# Side-chain substitutions in a minibinder against L-2-amino-thiazoline-4-carboxylic acid hydrolase

The target was a bacterial L-2-amino-thiazoline-4-carboxylic acid hydrolase.

Target sequence: MTIEKGKEIPWEKQREMLIDKYALKLPQLLQSLIELYGKDKGKEIYEKIFEVNFQKRSAQFKGKDVGDIMMAEVNIFPTFGWKIWVDKKEENGEPVWYEHLEVCPHFEATKKYKMSDPCEAICDMDCVMGEKYKVAKWQRVKHMPSGDNECCFRITRFK

Starting binder sequence: MKRRRRRRRNRRLRRLLRKAREFGENSNSEDDLIEMLMRLFVNFFDFIFSPDPDDWDEYIEDVEEFVEVLSEVIDMVLEKLRRRARRR

The predicted pose of the binder on its target:
């Protein structure tokens, strides 16, 4: 395929456009399924699709703490438009992680293109699936769509 | 070595996209269409989250091409689901 004859777009702008495209895909899928099947059935189908990908990813967490894995992998996220950091603490003798999302490409893209906020398709699904597969508990403690300056999740172990 | 891994991944993805286009031309059940969406999204995320900083410019060009084609195929599958829903 040739990409000639169009307007030249700087690589930084091309990257922004690509980030927007991927950041919108899951929210768009959820919205389409809800329009097709109604809220309950559409969300059920969406969860089934998300669950397949979650199970594949969650296999890497067996015998490990999700919070530690996220701390080790934070360097990848800026490539895809996130600004994330993870803070590990101890509360009542147990490890606790605070996942801070100062920039979320899903929120930025849905805002830019005037869509509903993306959280039902993305972070809410991680919370639901984390509970279902006993991978980790994510508790939302700050939420940018609700007016906070970041999203933040408190991550704890099961048991 | 890095170039060989990328070429293998690109061939696998193009093969999936061709299979998905052929799949879209046939009469398919709702379950088959949902399964195709699952496959497409798994490969979409695997492809997007496999960056190679040493080949950043080439990676961006590859990503642009594949995101465009993959988005087209996803939209085709969703349109088939919309047509089935309108018949109910």
């Amino acid at each position: 395929m040739t990409i000639e004859k169009g307007k030249e777009i700087p690589w930084e702008k091309q990257r922004e456009m690509l980030i927007d495209k991927y950041a919108l895909k899951l929210p768009q899928l959820l919205q389409s399924l809800i329009e097709l099947y109604g809220k309950d059935k559409g969300k059920e189908i969406y969860e089934k699709i998300f669950e397949v990908n979650f199970q594949k990813r969650s296999a890497q967490f067996k015998g490990k703490d999700v919070g530690d894995i996220m701390m080790a992998e934070v360097n990848i996220f800026p490539t895809f438009g996130w600004k994330i950091w993870v803070d590990k603490k101890e509360e009542n003798g147990e490890p606790v992680w605070y996942e801070h999302l100062e920039v979320c490409p899903h929120f930025e893209a849905t805002k830019k293109y005037k869509m509903s906020d993306p959280c039902e398709a993305i972070c809410d699904m991680d919370c639901v699936m984390g509970e279902k597969y006993k991978v980790a508990k994510w508790q939302r403690v700050k939420h940018m769509p609700s007016g906070d300056n970041e999203c933040c999740f408190r991550i704890t172990r099961f048991k | 070595m890095k170039r060989r891994r990328r070429r293998r991944r690109n061939r696998r993805l193009r093969r999936l996209l061709r299979k998905a286009r052929e799949f879209g031309e046939n009469s398919n059940s709702e379950d088959d269409l949902i399964e195709m969406l699952m496959r497409l999204f798994v490969n979409f995320f695997d492809f997007i989250f496999s960056p190679d900083p040493d080949d950043w410019d080439e990676y961006i060009e590859d990503v642009e091409e594949f995101v465009e084609v993959l988005s087209e195929v996803i939209d085709m599958v969703l349109e088939k689901l919309r047509r089935r829903a309108r018949r109910r």

All structures and binding outcomes described here were computed rather than measured.

## 1. L37F, D57G and E68I

In the starting binder, L37 in helix 2 packed against target I49. In helix 3, D57 grazed target W11 and E68 formed a salt bridge with target K21. With L37F, D57G and E68I in place, predicted binding was weaker than for the starting design, which remained the running best. The mutant could not be placed reliably on the target. Crowding by the ring, helix loosening by glycine and removal of the charge pair were all possible causes.

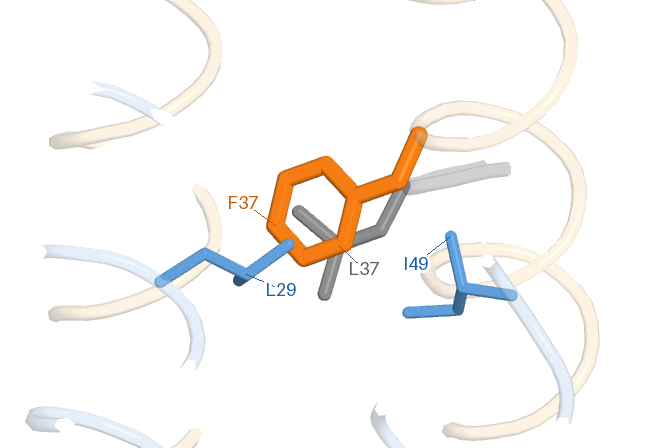
L37F near target L29 and I49, with the old side chain in gray, the new one in orange and target residues in blue. Each close-up shows one of several predicted models, with close polar atoms joined by dashes; the text follows the consensus of the predictions, so the two can differ.

## 2. F49L and E68D

F49L replaced a helix 2 ring that rested on target F80, while E68D shortened the acid paired with target K21. For the binder carrying both, predicted association was disfavored relative to the running best. No dependable binding mode emerged. Aspartate retained the charge, so the loss of aromatic surface at position 49 was a plausible, though unproven, explanation.

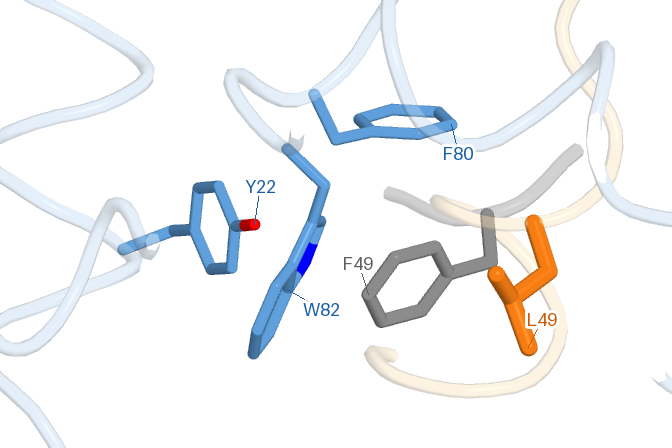
F49L beside target Y22, F80 and W82.

## 3. V63I and V67F

Binder V63 and V67, a turn apart on helix 3, touched target L18 and K21, respectively. When V63I and V67F were introduced, the modelled complex was weaker. Its geometry was too uncertain to assign contacts, although enlarging two neighboring side chains together may have overfilled this patch.

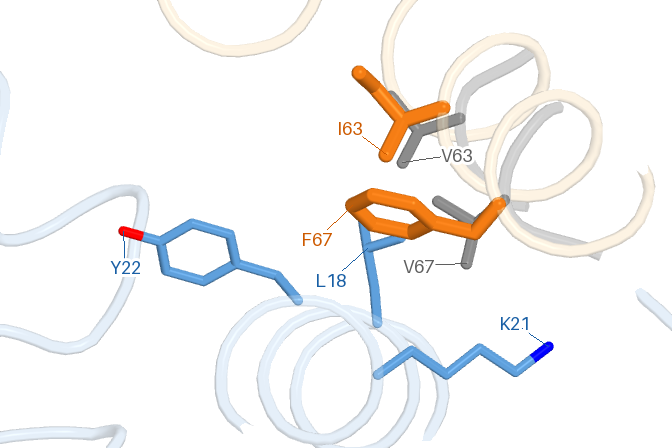
V63I and V67F facing target L18, K21 and Y22.

## 4. I48L, E68Q and R82Q

Binder I48 lay against target Y22 and F80, E68 paired with target K21, and R82 leaned on target L36. With I48L, E68Q and R82Q, the binder ended up binding worse in the prediction and had no well-defined position. The altered branching at position 48 could not be separated from the removal of two charges.

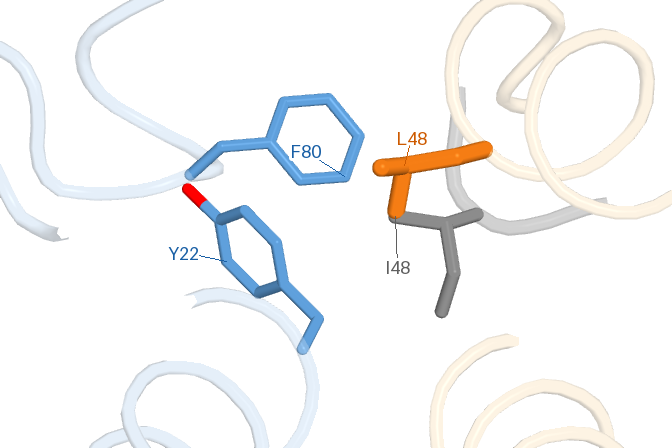
I48L next to target Y22 and F80.

## 5. E68D and L78F

E68D shortened the partner of target K21, and L78F enlarged a helix 3 residue touching target S32. With these substitutions, predicted association seemed to hold, and the running best was unchanged. Binder D68 kept the salt bridge, suggesting that either acid could serve. F78 spread across target L29, S32, L33 and L36, while binder I48 lost contact with target Y22, possibly offsetting the broader packing.

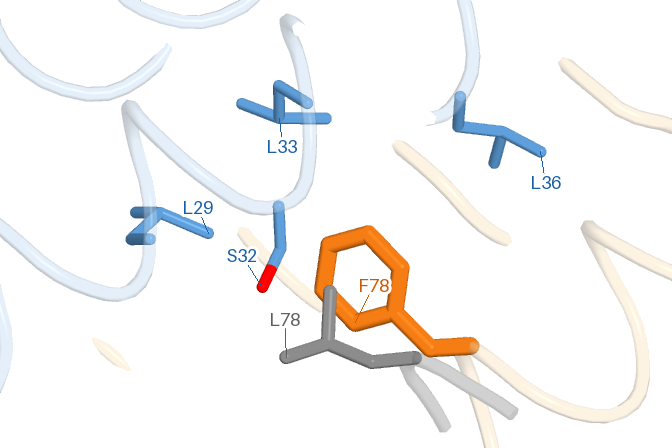
L78F against target L29, S32, L33 and L36.

## 6. I48T and P51I

Binder I48 contacted target Y22 and F80, and P51, in the loop after helix 2, contacted target T79 and F80. With I48T and P51I in place, predicted binding was far stronger, and this mutant became the running best.

Both new residues kept the earlier packing. Binder T48 added a hydrogen bond to target Y22, and I51 a backbone hydrogen bond to target T79. Threonine offers a hydroxyl on a compact, branched side chain, while replacing proline frees a backbone NH, so either could have contributed. Elsewhere, binder I34, L37 and F41 gained packing, although F49 left target F80.

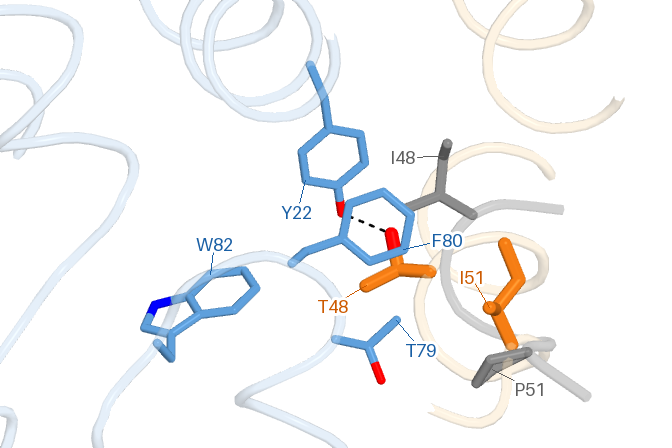
I48T and P51I among target Y22, T79, F80 and W82.

## 7. K19E, D57K and L78F

Binder K19, in helix 1, had no persistent target contact. D57 lay against target W11, and L78 against target L29 and S32. For the binder carrying K19E, D57K and L78F, predicted association was favored over the running best, and all three were carried forward.

Binder E19 stayed clear of the target, K57 remained on W11, and F78 extended to target L33 and L36, while binder R82 lost its packing on L36. Wider hydrophobic coverage may have helped, but L78F had brought no net gain alongside E68D, so the charge reversals may also have mattered.

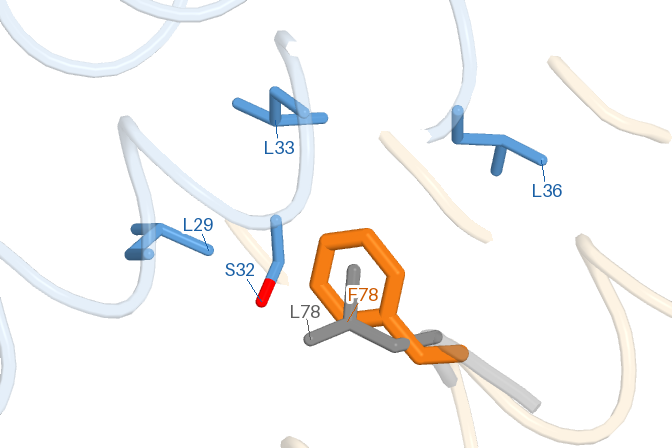
L78F alongside target L29, S32, L33 and L36.

## 8. F49L, P53A and K57V

Binder F49 now packed against target I76 and F77. P53, at the start of helix 3, covered target I76, P78 and T79, and K57 touched target W11. When F49L, P53A and K57V were introduced, the modelled complex was weaker.

Binder L49 only brushed target I76. A53 gained a backbone hydrogen bond to target T79 but lost its other partners, whereas V57 stayed on W11. Thinner packing around target I76 was the likely cost, consistent with the earlier F49L mutant.

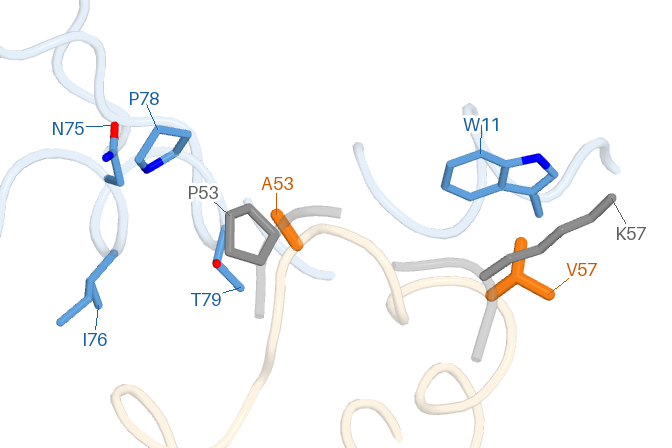
P53A and K57V with target W11, N75, I76, P78 and T79.

## 9. F44Y and A85E

Binder F44, in helix 2, rested on target Y22 and L26, and A85, late in helix 3, scarcely reached target L36. With F44Y and A85E, the binder ended up with better predicted binding and became the running best.

Binder Y44 preserved the ring packing and added hydrogen bonding to target Y22, including its backbone. The longer E85 lay against target L36 and Y37. Contacts also shifted around binder F41, which gained a backbone hydrogen bond to target N53. Either substitution could have accounted for the improvement.

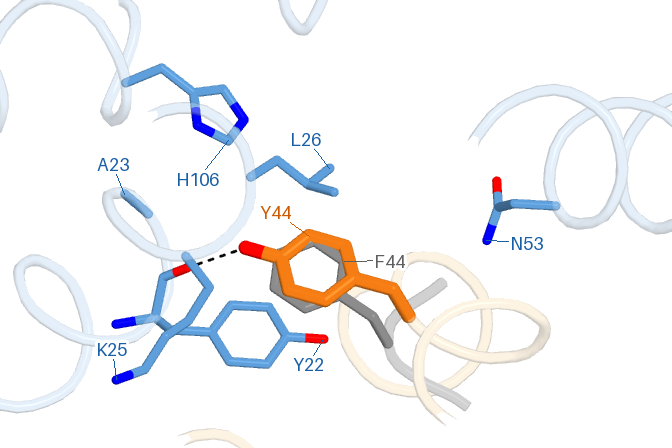
F44Y surrounded by target Y22, A23, K25, L26, N53 and H106.

## 10. W56F and L70N

In helix 3, binder W56 packed on target R15, L18, I19 and T79 and hydrogen-bonded to the T79 backbone. L70 covered target Y22 and K25. With W56F and L70N, predicted association seemed to deteriorate.

Binder F56 lost the hydrogen bond and exchanged target L18 for F80, while N70 made no lasting contact. Helix 2 also lost hydrogen bonds to target N53 and K56. Losing the indole NH or the leucine's nonpolar surface could have been responsible.

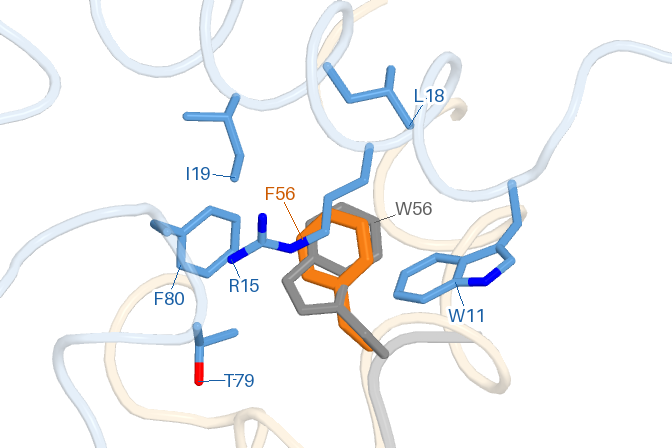
W56F amid target W11, R15, L18, I19, T79 and F80.

## 11. W56F and V67F

Here W56F, at the residue bonded to the target T79 backbone, was paired with V67F, at a valine touching target L18, K21 and Y22. With both in place, predicted binding was about the same as for the running best, which was retained.

Binder F67 reached target K21, Y22, K25 and F80. The hydrogen bonds to target T79, N53 and K56 lost in the preceding mutant disappeared again, so L70N became the likelier cause of that decline, unless F67 compensated here. Phenylalanine at position 67 could evidently fit when V63 was left alone.

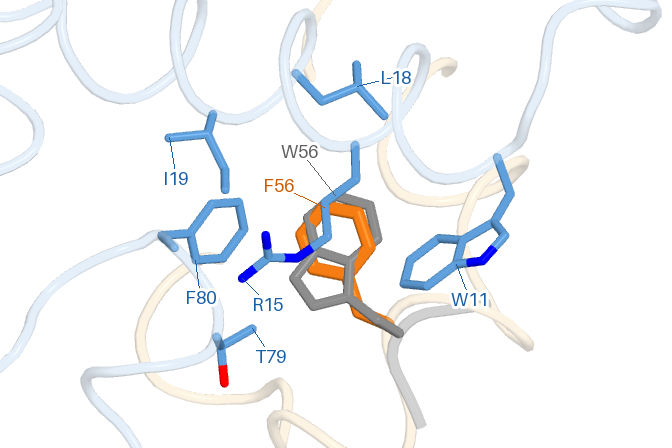
W56F with target W11, R15, L18, I19, T79 and F80.

## 12. L70P and R82Q

Binder L70 packed against target Y22 and K25, whereas R82 only skimmed target S32 and L36. For the binder carrying L70P and R82Q, predicted association was strongly disfavored relative to the running best. No credible arrangement of the complex was found. Proline probably disrupted helix 3 besides removing the leucine's packing, although R82Q had also appeared in an earlier weakened mutant.

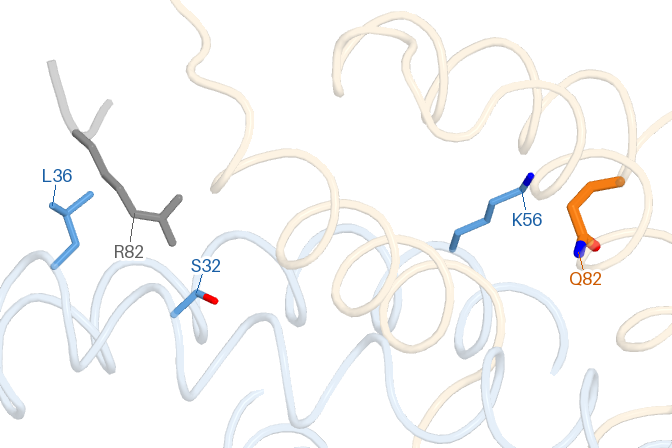
R82Q near target S32, L36 and K56, with the mutant superimposed on the earlier design's pose.

## 13. I51L, V63Y and F78W

Binder I51 sat on target T79 and F80, V63 on target L18 and F80, and F78 on target L29, S32, L33 and L36. When I51L, V63Y and F78W were introduced, the modelled complex was much weaker. Its uncertain structure offered no contacts to interpret. Crowding by the larger rings seemed plausible, and both mutants that enlarged position 63 had fared worse.

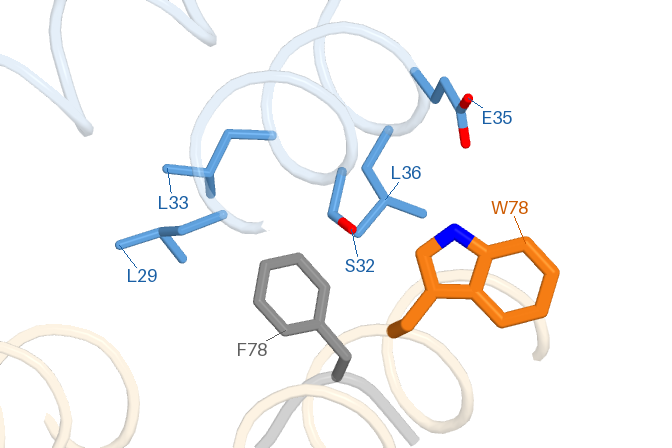
F78W beside target L29, S32, L33, E35 and L36.

## 14. Y44E and I51V

Binder Y44 hydrogen-bonded to target Y22 and packed on Y22 and L26, while I51 held target T79 and F80. With Y44E and I51V, the binder ended up binding worse in the prediction.

Binder V51 reproduced the isoleucine's contacts. E44 still hydrogen-bonded to target Y22 but no longer touched L26, and neighboring binder residues lost bonds to target N53 and K56. This suggested that polar bonding at position 44 could not replace the ring's hydrophobic surface.

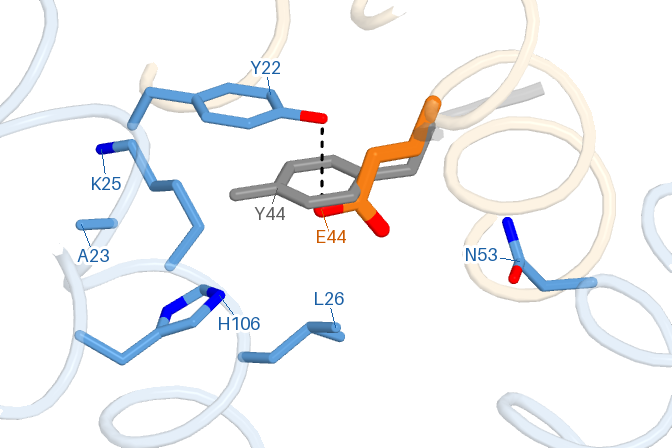
Y44E among target Y22, A23, K25, L26, N53 and H106.

## 15. E61N and F78I

Binder E61, in helix 3, had no regular target partner, while F78 covered target L29, S32, L33 and L36. With E61N and F78I, predicted association seemed to hold, leaving the running best in place. Binder N61 remained out of contact, and I78 reached the same target residues as phenylalanine. The patch apparently accepted a branched hydrophobic side chain as readily as a ring.

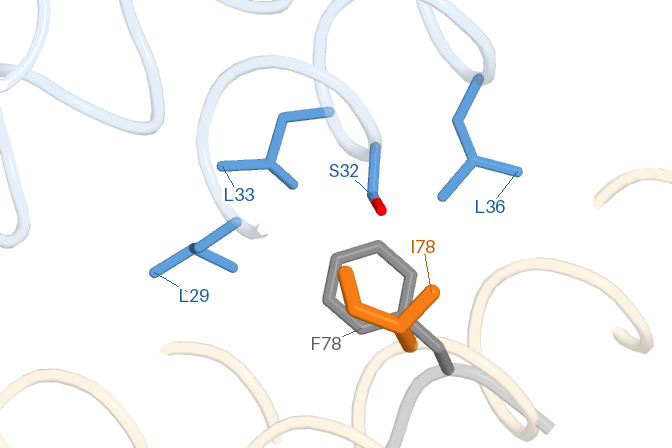
F78I against target L29, S32, L33 and L36.

## 16. I60K, E64A and L70N

Along helix 3, binder I60 touched target W11 and Q14, E64 touched target I3 and L18, and L70 touched target Y22 and K25. With I60K, E64A and L70N in place, predicted binding was far weaker than for the running best.

Binder K60 retained only target W11, A64 lost contact, and N70 traded its packing for a hydrogen bond to target K25. Helix 2 again lost bonds to target N53 and K56. Cumulative loss of packing along helix 3 was the likely explanation.

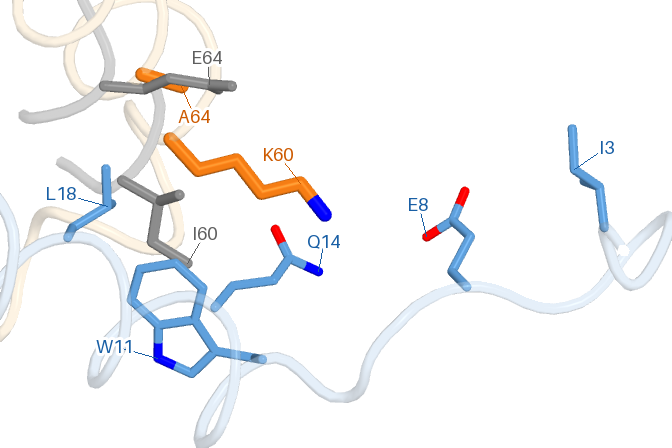
I60K and E64A facing target I3, E8, W11, Q14 and L18.

## The final design and the target's preferences

The best design overall was mutant 9, carrying K19E, F44Y, I48T, P51I, D57K, L78F and A85E. It had a confidently modelled interface and far better predicted binding than the starting design.

Final binder sequence: MKRRRRRRRNRRLRRLLREAREFGENSNSEDDLIEMLMRLFVNYFDFTFSIDPDDWKEYIEDVEEFVEVLSEVIDMVFEKLRRRERRR

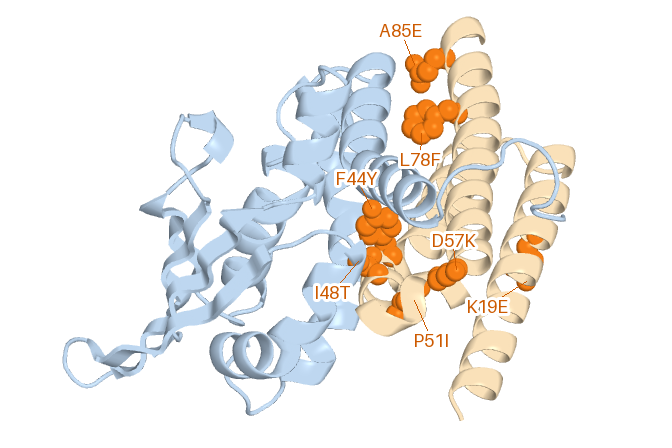
The final complex, with the target in pale blue, the binder in pale orange and side chains differing from the start as orange spheres.

The predictions favored broad hydrophobic packing supplemented by well-placed hydrogen bonds, though every mutant combined substitutions and individual preferences remained inferences. Around target Y22, they favored tyrosine at binder position 44 and threonine at 48, which both packed and hydrogen-bonded. Binder I51 supplied packing and a backbone bond at target T79, while F49 and P53 covered the region of target I76.

The rest of the modelled interface rested on binder I34, L37, M38, F41, V42 and F45 in helix 2, with D46 paired to target K56, and on the target-facing side of helix 3. There, the predictions favored a large aromatic residue at binder position 56, aliphatic residues at 60 and 70, a compact valine at 63, and phenylalanine or isoleucine at 78. They argued against proline in the middle of helix 3, enlarging positions 63 and 78 together, and exchanging the packing of positions 44, 49, 60 or 70 for smaller or more polar side chains.